Interviewer: The target is a ThiS family protein from Ferrimicrobium: MLVRFFGTAKALAGADSIELAVEGGTLAQLIERLGEQCGPEMKALLPFCRFANGSEVLDLSSAVPRAGELVVLPPVSGG

The starting antibody Fv is: VH: EVQLVESGGGLIQPGGSLRLSCVVSGFTISDDIMSWIRQAPGKGLEWVSVIWPDGSTDYADSVKGRFTISRDSSQNTLYLQMNSLRAEDTAVYYCARSETGRNAWGQGTLVTVSS VL: DIQMTQSPSPLSASVGDRVTITCQASQDIIIALNWYQQKPGKAPKLLIHDAKKLQAGVPSRFSGSGSGTDFTFTISSLQPEDIATYYCQQTLEDPATFGGGTKVEIK

In silico complex, binder last:
């Protein structure tokens, strides 16, 4: 699964995107692995982020698709 | 219930200084992203400044070096220190809390910069 | 900065009309777009977040759609209390810029 980063999440990831293996489970579990892979600053940011598939925002309880794209939308001022 | 109440607006001369306050309730101010947004009379909305939970700050180019955002967690209050005020700073100033999928705004406080 | 262009502005319609407001972003913002309602003398009120997610307590006649650069806000049947100015805001990256607003008036 391709994970795309924007704003402060991109700065913390050090890349526009990464590949992350999908091992089943929920979006919440994937996000926890993402935080552990990217370090403590990313782990601290992720609770404030929104996560989308390109057409809609996803619930944390959603199952992670085996393929496709996850977009990490960090918080911004006023939004 | 979440509430944000701005105060400290008024009439001030160009070059003057003013400090806005925003007292919040229903949440802890340091847990959320807090912002100032302004609206000049008859105009649209313009972002002014942000303070992040970690204490880092950012500003619109039009106010950099003149405005300072800060907070006092013990008083659950957000501040905007405005120095070197100009006529174009005349606006209603709103404080806002950013939260995943739920924004909250105060009622606004009017700042008028006029000689 | 990401620029947001709203149209039409202004907009006149009759009670019961379907009202459509569009917002175009200068770059792909995925779904990172909010819609606000502002009545005279009042603070803006968030109606829709992330392009199409309706805030709790917001009447179902309000809806949003779109992704990428082109977004639409719809009032399915205009009511007298819907007279207001409507703003879009991109929330992809700072500064979280607003559209210029669309003032909705009753004919």
């Amino acid at each position: 699964m391709l994970v795309r980063f924007f704003g402060t999440a991109k700065a913390l990831a050090g890349a526009d995107s990464i590949e992350l293996a999908v091992e089943g489970g929920t979006l919440a579990q994937l996000i926890e692995r993402l935080g552990e892979q990217c370090g403590p600053e990313m782990k601290a940011l992720l609770p404030f982020c929104r996560f989308a598939n390109g057409s809609e925002v996803l619930d944390l309880s959603s199952a992670v698709p085996r393929a496709g794209e996850l977009v990490v939308l960090p918080p911004v001022s006023g939004g | 219930e979440v509430q944000l109440v701005e105060s400290g607006g008024g009439l001030i001369q160009p070059g003057g200084s003013l400090r806005l306050s925003c007292v919040v309730s229903g949440f802890t101010i340091s847990d959320d992203i807090m912002s100032w947004i302004r609206q000049a009379p008859g105009k649209g909305l313009e972002w002014v400044s942000v303070i992040w939970p970690d204490g880092s700050t950012d500003y619109a180019d039009s106010v950099k070096g003149r405005f300072t955002i800060s907070r006092d967690s013990s008083q659950n209050t957000l501040y905007l220190q405005m120095n070197s005020l100009r006529a174009e700073d005349t606006a209603v100033y709103y404080c806002a809390r950013s939260e995943t999928g739920r924004n909250a705004w105060g009622q606004g406080t009017l700042v008028t910069v006029s000689s | 900065d990401i620029q947001m262009t709203q149209s039409p502005s202004p907009l006149s319609a009759s009670v019961g009309d379907r009202v459509t407001i569009t917002c175009q972003a200068s770059q792909d913002i995925i779904i990172a777009l909010n819609w606000y309602q502002q009545k005279p003398g009042k603070a803006p009120k968030l109606l829709i977040h992330d392009a199409k997610k309706l805030q709790a307590g917001v009447p179902s006649r309000f809806s949003g759609s779109g992704s990428g650069t082109d977004f639409t806000f719809t009032i399915s049947s205009l009511q007298p209390e819907d007279i207001a100015t409507y703003y879009c805001q991109q929330t992809l990256e700072d500064p979280a810029t607003f559209g210029g607003g669309t003032k909705v008036e009753i004919k």

Where do they meet?

Designer: Every structure and binding outcome here is computed, and none is measured. H: and L: mark the antibody's heavy and light chains, each numbered sequentially; unprefixed residues are the target's. The target's tail, P75 to G79, lies between the two chains, while the light chain covers F6, R50 and the stretch from A52 to V57.

Interviewer: What does L:I31F, in CDR-L1, do to predicted affinity?

Designer: It falls sharply. The isoleucine rests on A52 and S55. Phenylalanine also reaches E56, V57 and L73, but hydrogen bonds to the G78 backbone are lost as others form at S77 and G79. The bulky ring may shift the tail's seating.

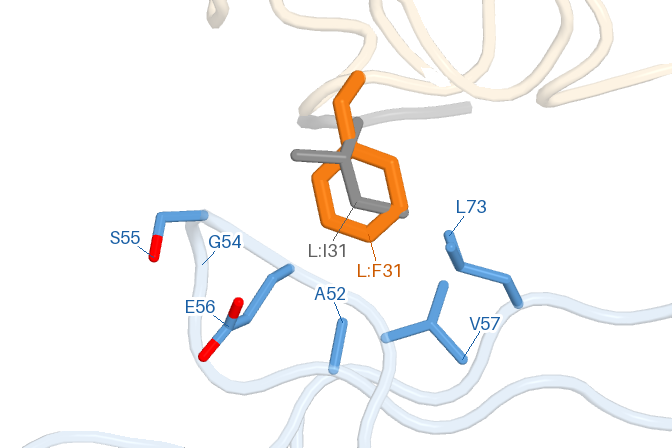
L:I31F beside S55, E56, V57 and L73, with the old side chain gray, the new one orange and target residues blue. Here and below, any dashes link polar atoms that lie close in one sampled model; only those that persist from model to model count as bonds in the text.

Interviewer: Would a design with H:T100P, L:A32L and L:E93Y be a stronger or weaker candidate?

Designer: Much weaker, it seems, with no reliable pose predicted. In CDR-H3, H:T100 hydrogen-bonds to the F48 backbone and lies against R50; proline lacks its hydroxyl. The light-chain residues only graze the target, so larger ones might crowd it. No single swap can be blamed.

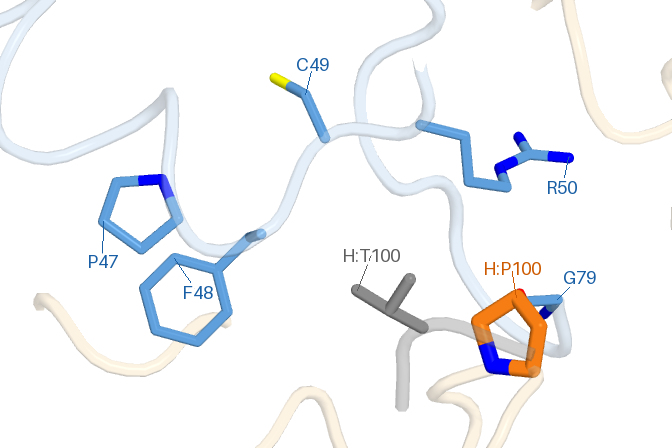
H:T100P laid onto the earlier design's pose, near F48, R50 and G79.

Interviewer: Does L:D50E, in CDR-L2, make this a weaker binder?

Designer: Yes, weaker in the prediction. Both acids form a salt bridge with R50 and touch V57. With glutamate, though, heavy-chain hydrogen bonds move from G78 to S77, and H:P53 leaves F48. Its extra length probably suits the spacing less well.

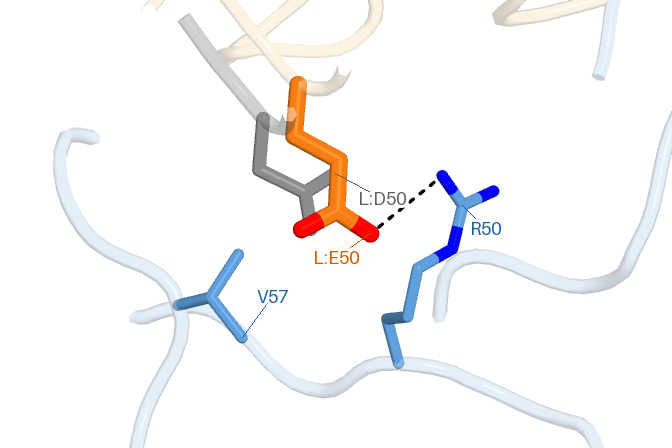
L:D50E with R50 and V57.

Interviewer: Does binding rise after H:N103P, in CDR-H3?

Designer: No, predicted binding stays flat. Asparagine brushes G79, whereas proline sits against G78 and G79, to no evident benefit. The starting design remains the current lead.

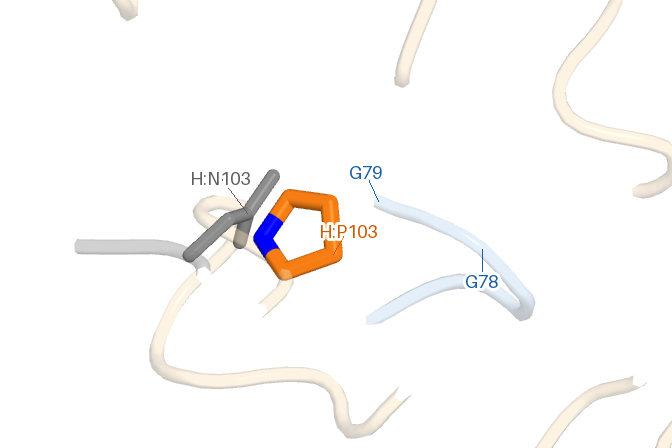
H:N103P with G78 and G79.

Interviewer: Is H:E99P, in the same loop, likely to gain or lose affinity?

Designer: Likely to gain. Glutamate hardly reaches G79, while proline packs against F48. Neighboring H:T100 gains hydrogen bonds to G79, though H:S98 loses its bond to G78. Proline may shape the loop favorably, and it removes a negative charge near the target's terminal carboxylate. This becomes the current lead.

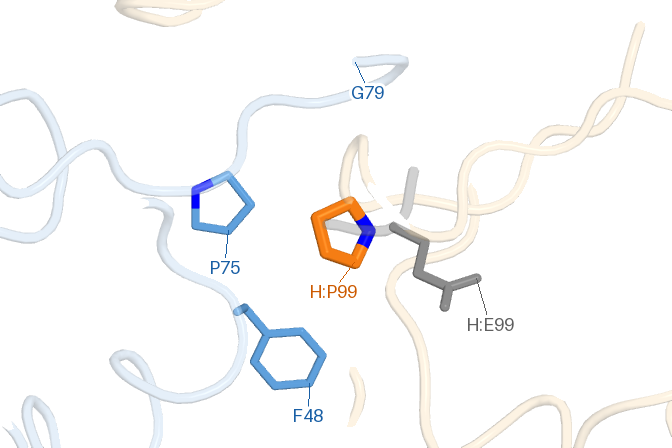
H:E99P with F48, P75 and G79.

Interviewer: Should L:L92I, in CDR-L3, go into affinity maturation?

Designer: It's optional; predicted binding seems unaffected. Leucine lies against F6, and isoleucine adds L73. Either suits that hydrophobic patch, and the current lead keeps leucine.

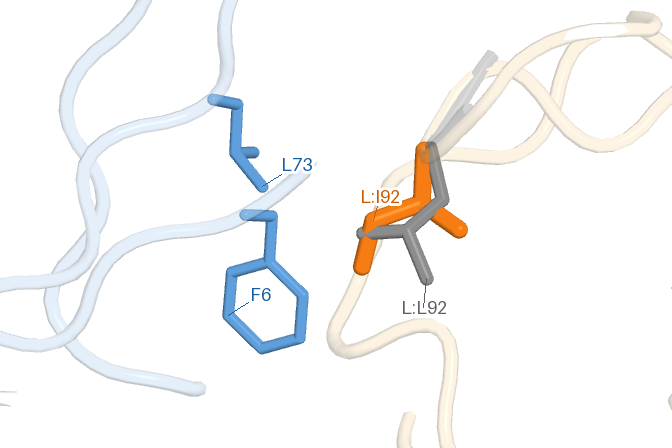
L:L92I with F6 and L73.

Interviewer: How does predicted affinity change with L:L92R?

Designer: It holds steady. Arginine still meets F6, plausibly through its aliphatic stem. Elsewhere L:K52 gains a salt bridge with E56, without apparent reward. The swap isn't kept.

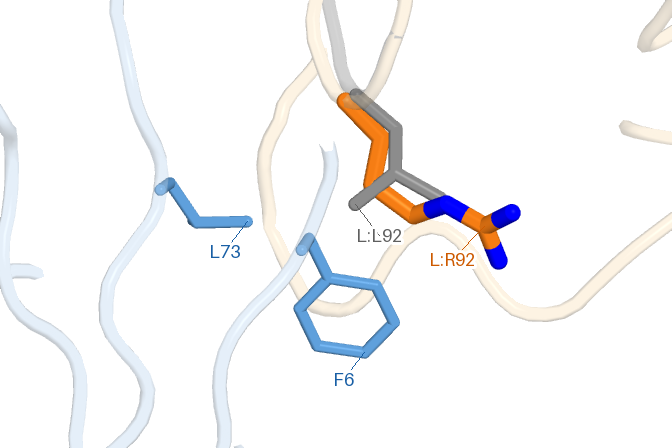
L:L92R with F6 and L73.

Interviewer: Next door, would L:E93D make a stronger or weaker candidate?

Designer: Neither; it seems equivalent. Glutamate skims V76, aspartate skims G7 and V76, and L:A96 loses its V76 contact. The acid's length probably matters little at this fringe, so the current lead stands.

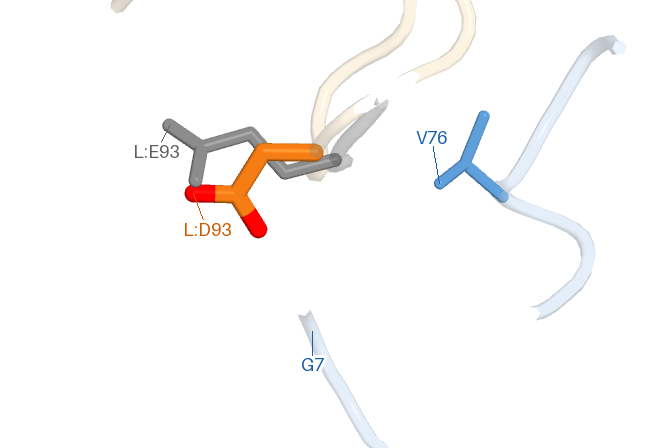
L:E93D with G7 and V76.

Interviewer: Do H:V50A, L:L92I and L:A96G together weaken binding?

Designer: No, they are predicted to strengthen it, and all enter the current lead. In CDR-H2, alanine eases off S77, where valine presses. In CDR-L3, glycine trades alanine's V76 contact for a backbone-to-backbone hydrogen bond with S77, and isoleucine again adds L73. H:S98 regains G78, and H:P99 moves from F48 to P75. Smaller residues may let the tail settle better. L:L92I is neutral alone, but the shares of credit remain unknown.

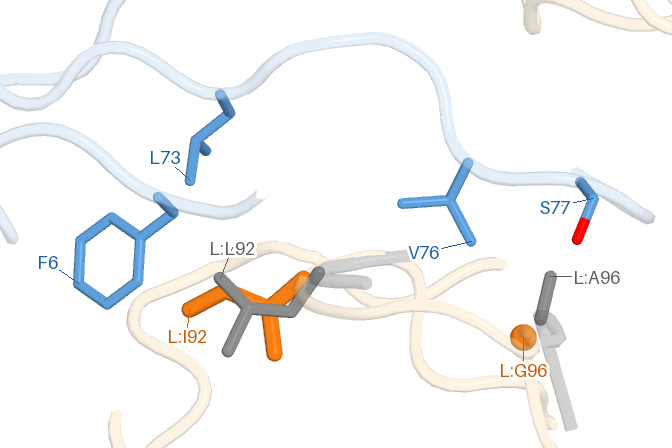
L:L92I and L:A96G with F6, L73, V76 and S77.

Interviewer: Does binding rise after L:Q89Y, L:T91E and L:E93F, all in CDR-L3?

Designer: No, the prediction stays flat. Tyrosine replaces glutamine's hydrogen bond to G78 with bonds to S77 and G79. Glutamate turns threonine's side-chain bond with R50 into a salt bridge, keeping the backbone bond, and phenylalanine reaches F6. However, H:S98 and H:T100 lose bonds to G79. Gains and losses may cancel, and none of these swaps carries forward.

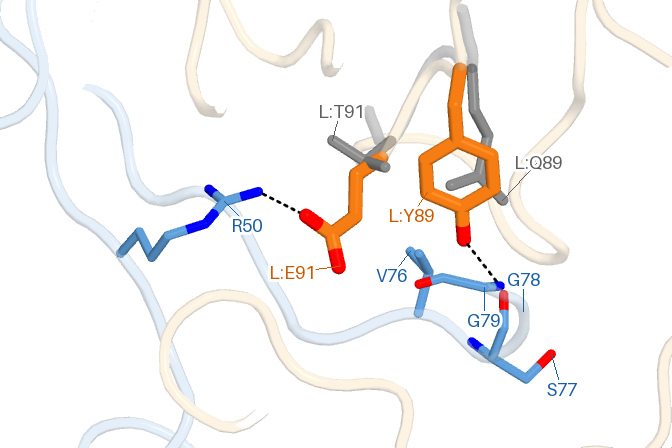
L:T91E and L:Q89Y with R50 and V76 through G79.

Interviewer: Are H:A50T, H:P99G and L:A32P together likely to gain or lose affinity?

Designer: Likely to lose a great deal. Threonine puts bulk back against S77, glycine gives up proline's P75 contact, and the new CDR-L1 proline meets L73, which alanine only grazes. Hydrogen bonds from H:W47 to S77 and H:S98 to G78 disappear. Crowding or a looser CDR-H3 could be responsible, but the swaps can't be separated.

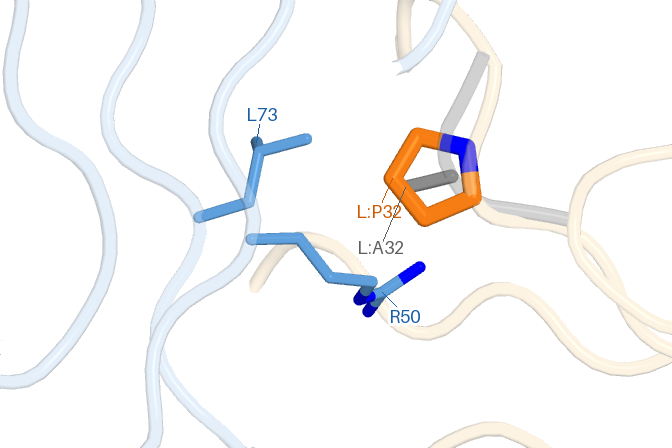
L:A32P with R50 and L73.

Interviewer: Should L:I92P go into affinity maturation?

Designer: No; it seems to undermine binding badly. Proline keeps F6, drops L73 and adds a backbone hydrogen bond with G7, while L:D28 gains a salt bridge with R4. But L:T91 loses both its backbone and side-chain bonds to R50. Since leucine, isoleucine and arginine are all tolerated here, I infer that proline's constrained backbone displaces its neighbor.

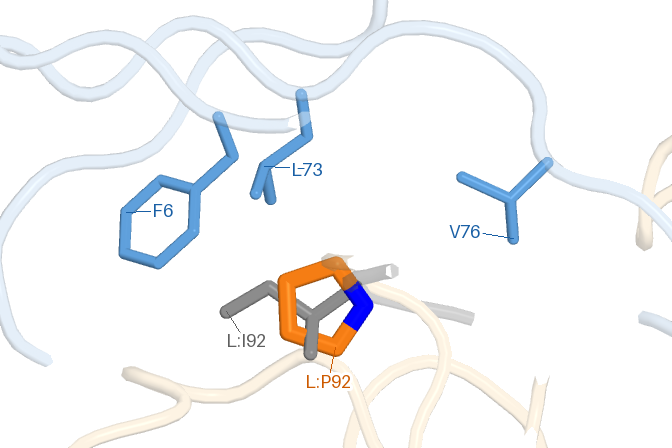
L:I92P with F6, L73 and V76.

Interviewer: What happens to predicted affinity with H:D32N, in CDR-H1?

Designer: It holds steady. Neither residue makes lasting contact with the target, so this charge seems unimportant. H:S98 loses a bond to G79 at no evident cost, and the current lead is unchanged.

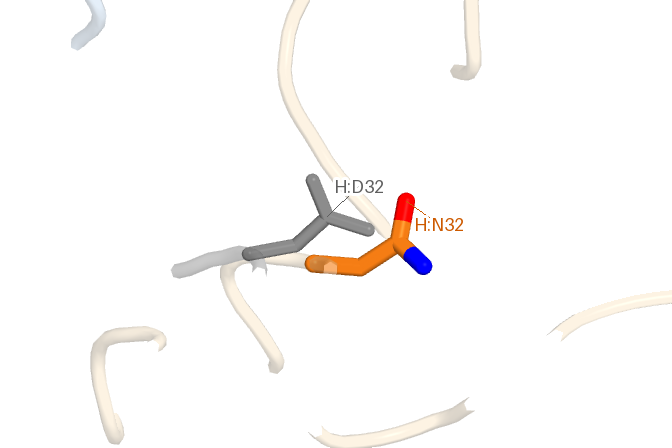
H:D32N, with no target residue close enough to be drawn.

Interviewer: Would H:R102P, in CDR-H3, make a stronger or weaker candidate?

Designer: Stronger, it seems, and it joins the current lead. Arginine just brushes F48, and proline has no persistent contact, so direct contacts don't explain the gain. Elsewhere H:S35 packs against G78, and H:I37 and H:A96 against G79, while H:S98 loses its bonds to both glycines and H:P99 loses a P75 contact. A reshaped loop may seat the tail more snugly.

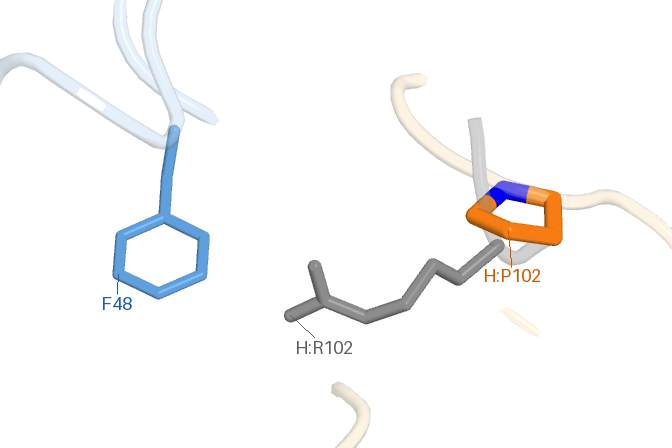
H:R102P with F48.

Interviewer: Does L:E93I, in CDR-L3, make this a weaker binder?

Designer: No, predicted binding is unchanged. Glutamate skims V76, and isoleucine only skims F6, G7 and V76, probably too lightly for its hydrophobicity to help. Glutamate stays.

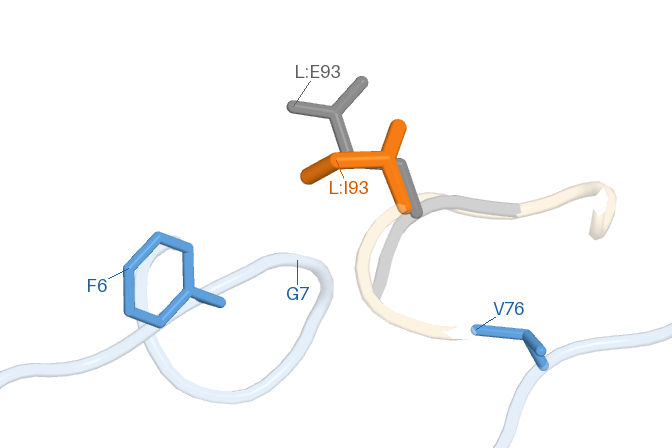
L:E93I with F6, G7 and V76.

Interviewer: Which design comes out best overall?

Designer: The one carrying H:V50A, H:E99P, H:R102P, L:L92I and L:A96G. It has a confidently modelled interface and is predicted to bind far better than the start.

Its sequence is: VH: EVQLVESGGGLIQPGGSLRLSCVVSGFTISDDIMSWIRQAPGKGLEWVSAIWPDGSTDYADSVKGRFTISRDSSQNTLYLQMNSLRAEDTAVYYCARSPTGPNAWGQGTLVTVSS VL: DIQMTQSPSPLSASVGDRVTITCQASQDIIIALNWYQQKPGKAPKLLIHDAKKLQAGVPSRFSGSGSGTDFTFTISSLQPEDIATYYCQQTIEDPGTFGGGTKVEIK

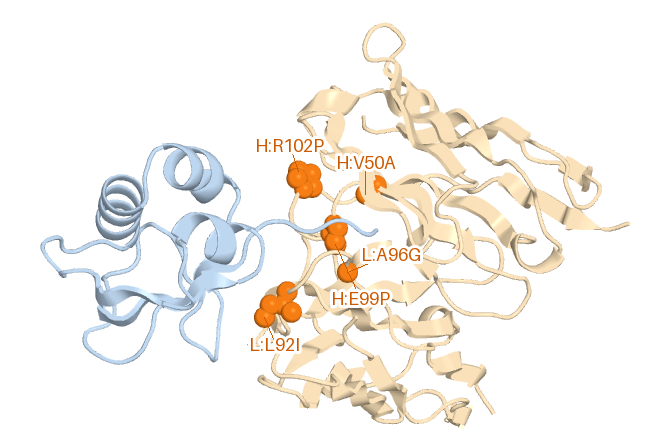
The whole final complex, with the target pale blue, the binder pale orange and side chains that differ from the start as orange spheres.

Interviewer: What does this target want from a binder?

Designer: The predictions favor a close-fitting pocket for its tail. Hydrophobic H:I33, H:I37, H:W52, H:P99 and H:W105 line that pocket, while H:S35, H:W47, H:S98, H:T100, H:N103, L:Y36 and L:D94 supply hydrogen bonds. Small H:A50 and L:G96 are favored together around S77, and prolines at H:99 and H:102 appear to help shape CDR-H3.

On the neighboring surface, they favor the short acid L:D50 and the hydrogen bonds of L:T91 at R50, and aliphatic L:I30, L:I31 and L:I92 across F6, A52, V57 and L73. L:92 tolerates some variety, and the single swaps at L:93 and H:32 make little difference.

They argue against phenylalanine at L:31, a longer acid at L:50 and proline at L:92. Each adds contacts, yet disturbs the hydrogen bonds that hold the tail or R50.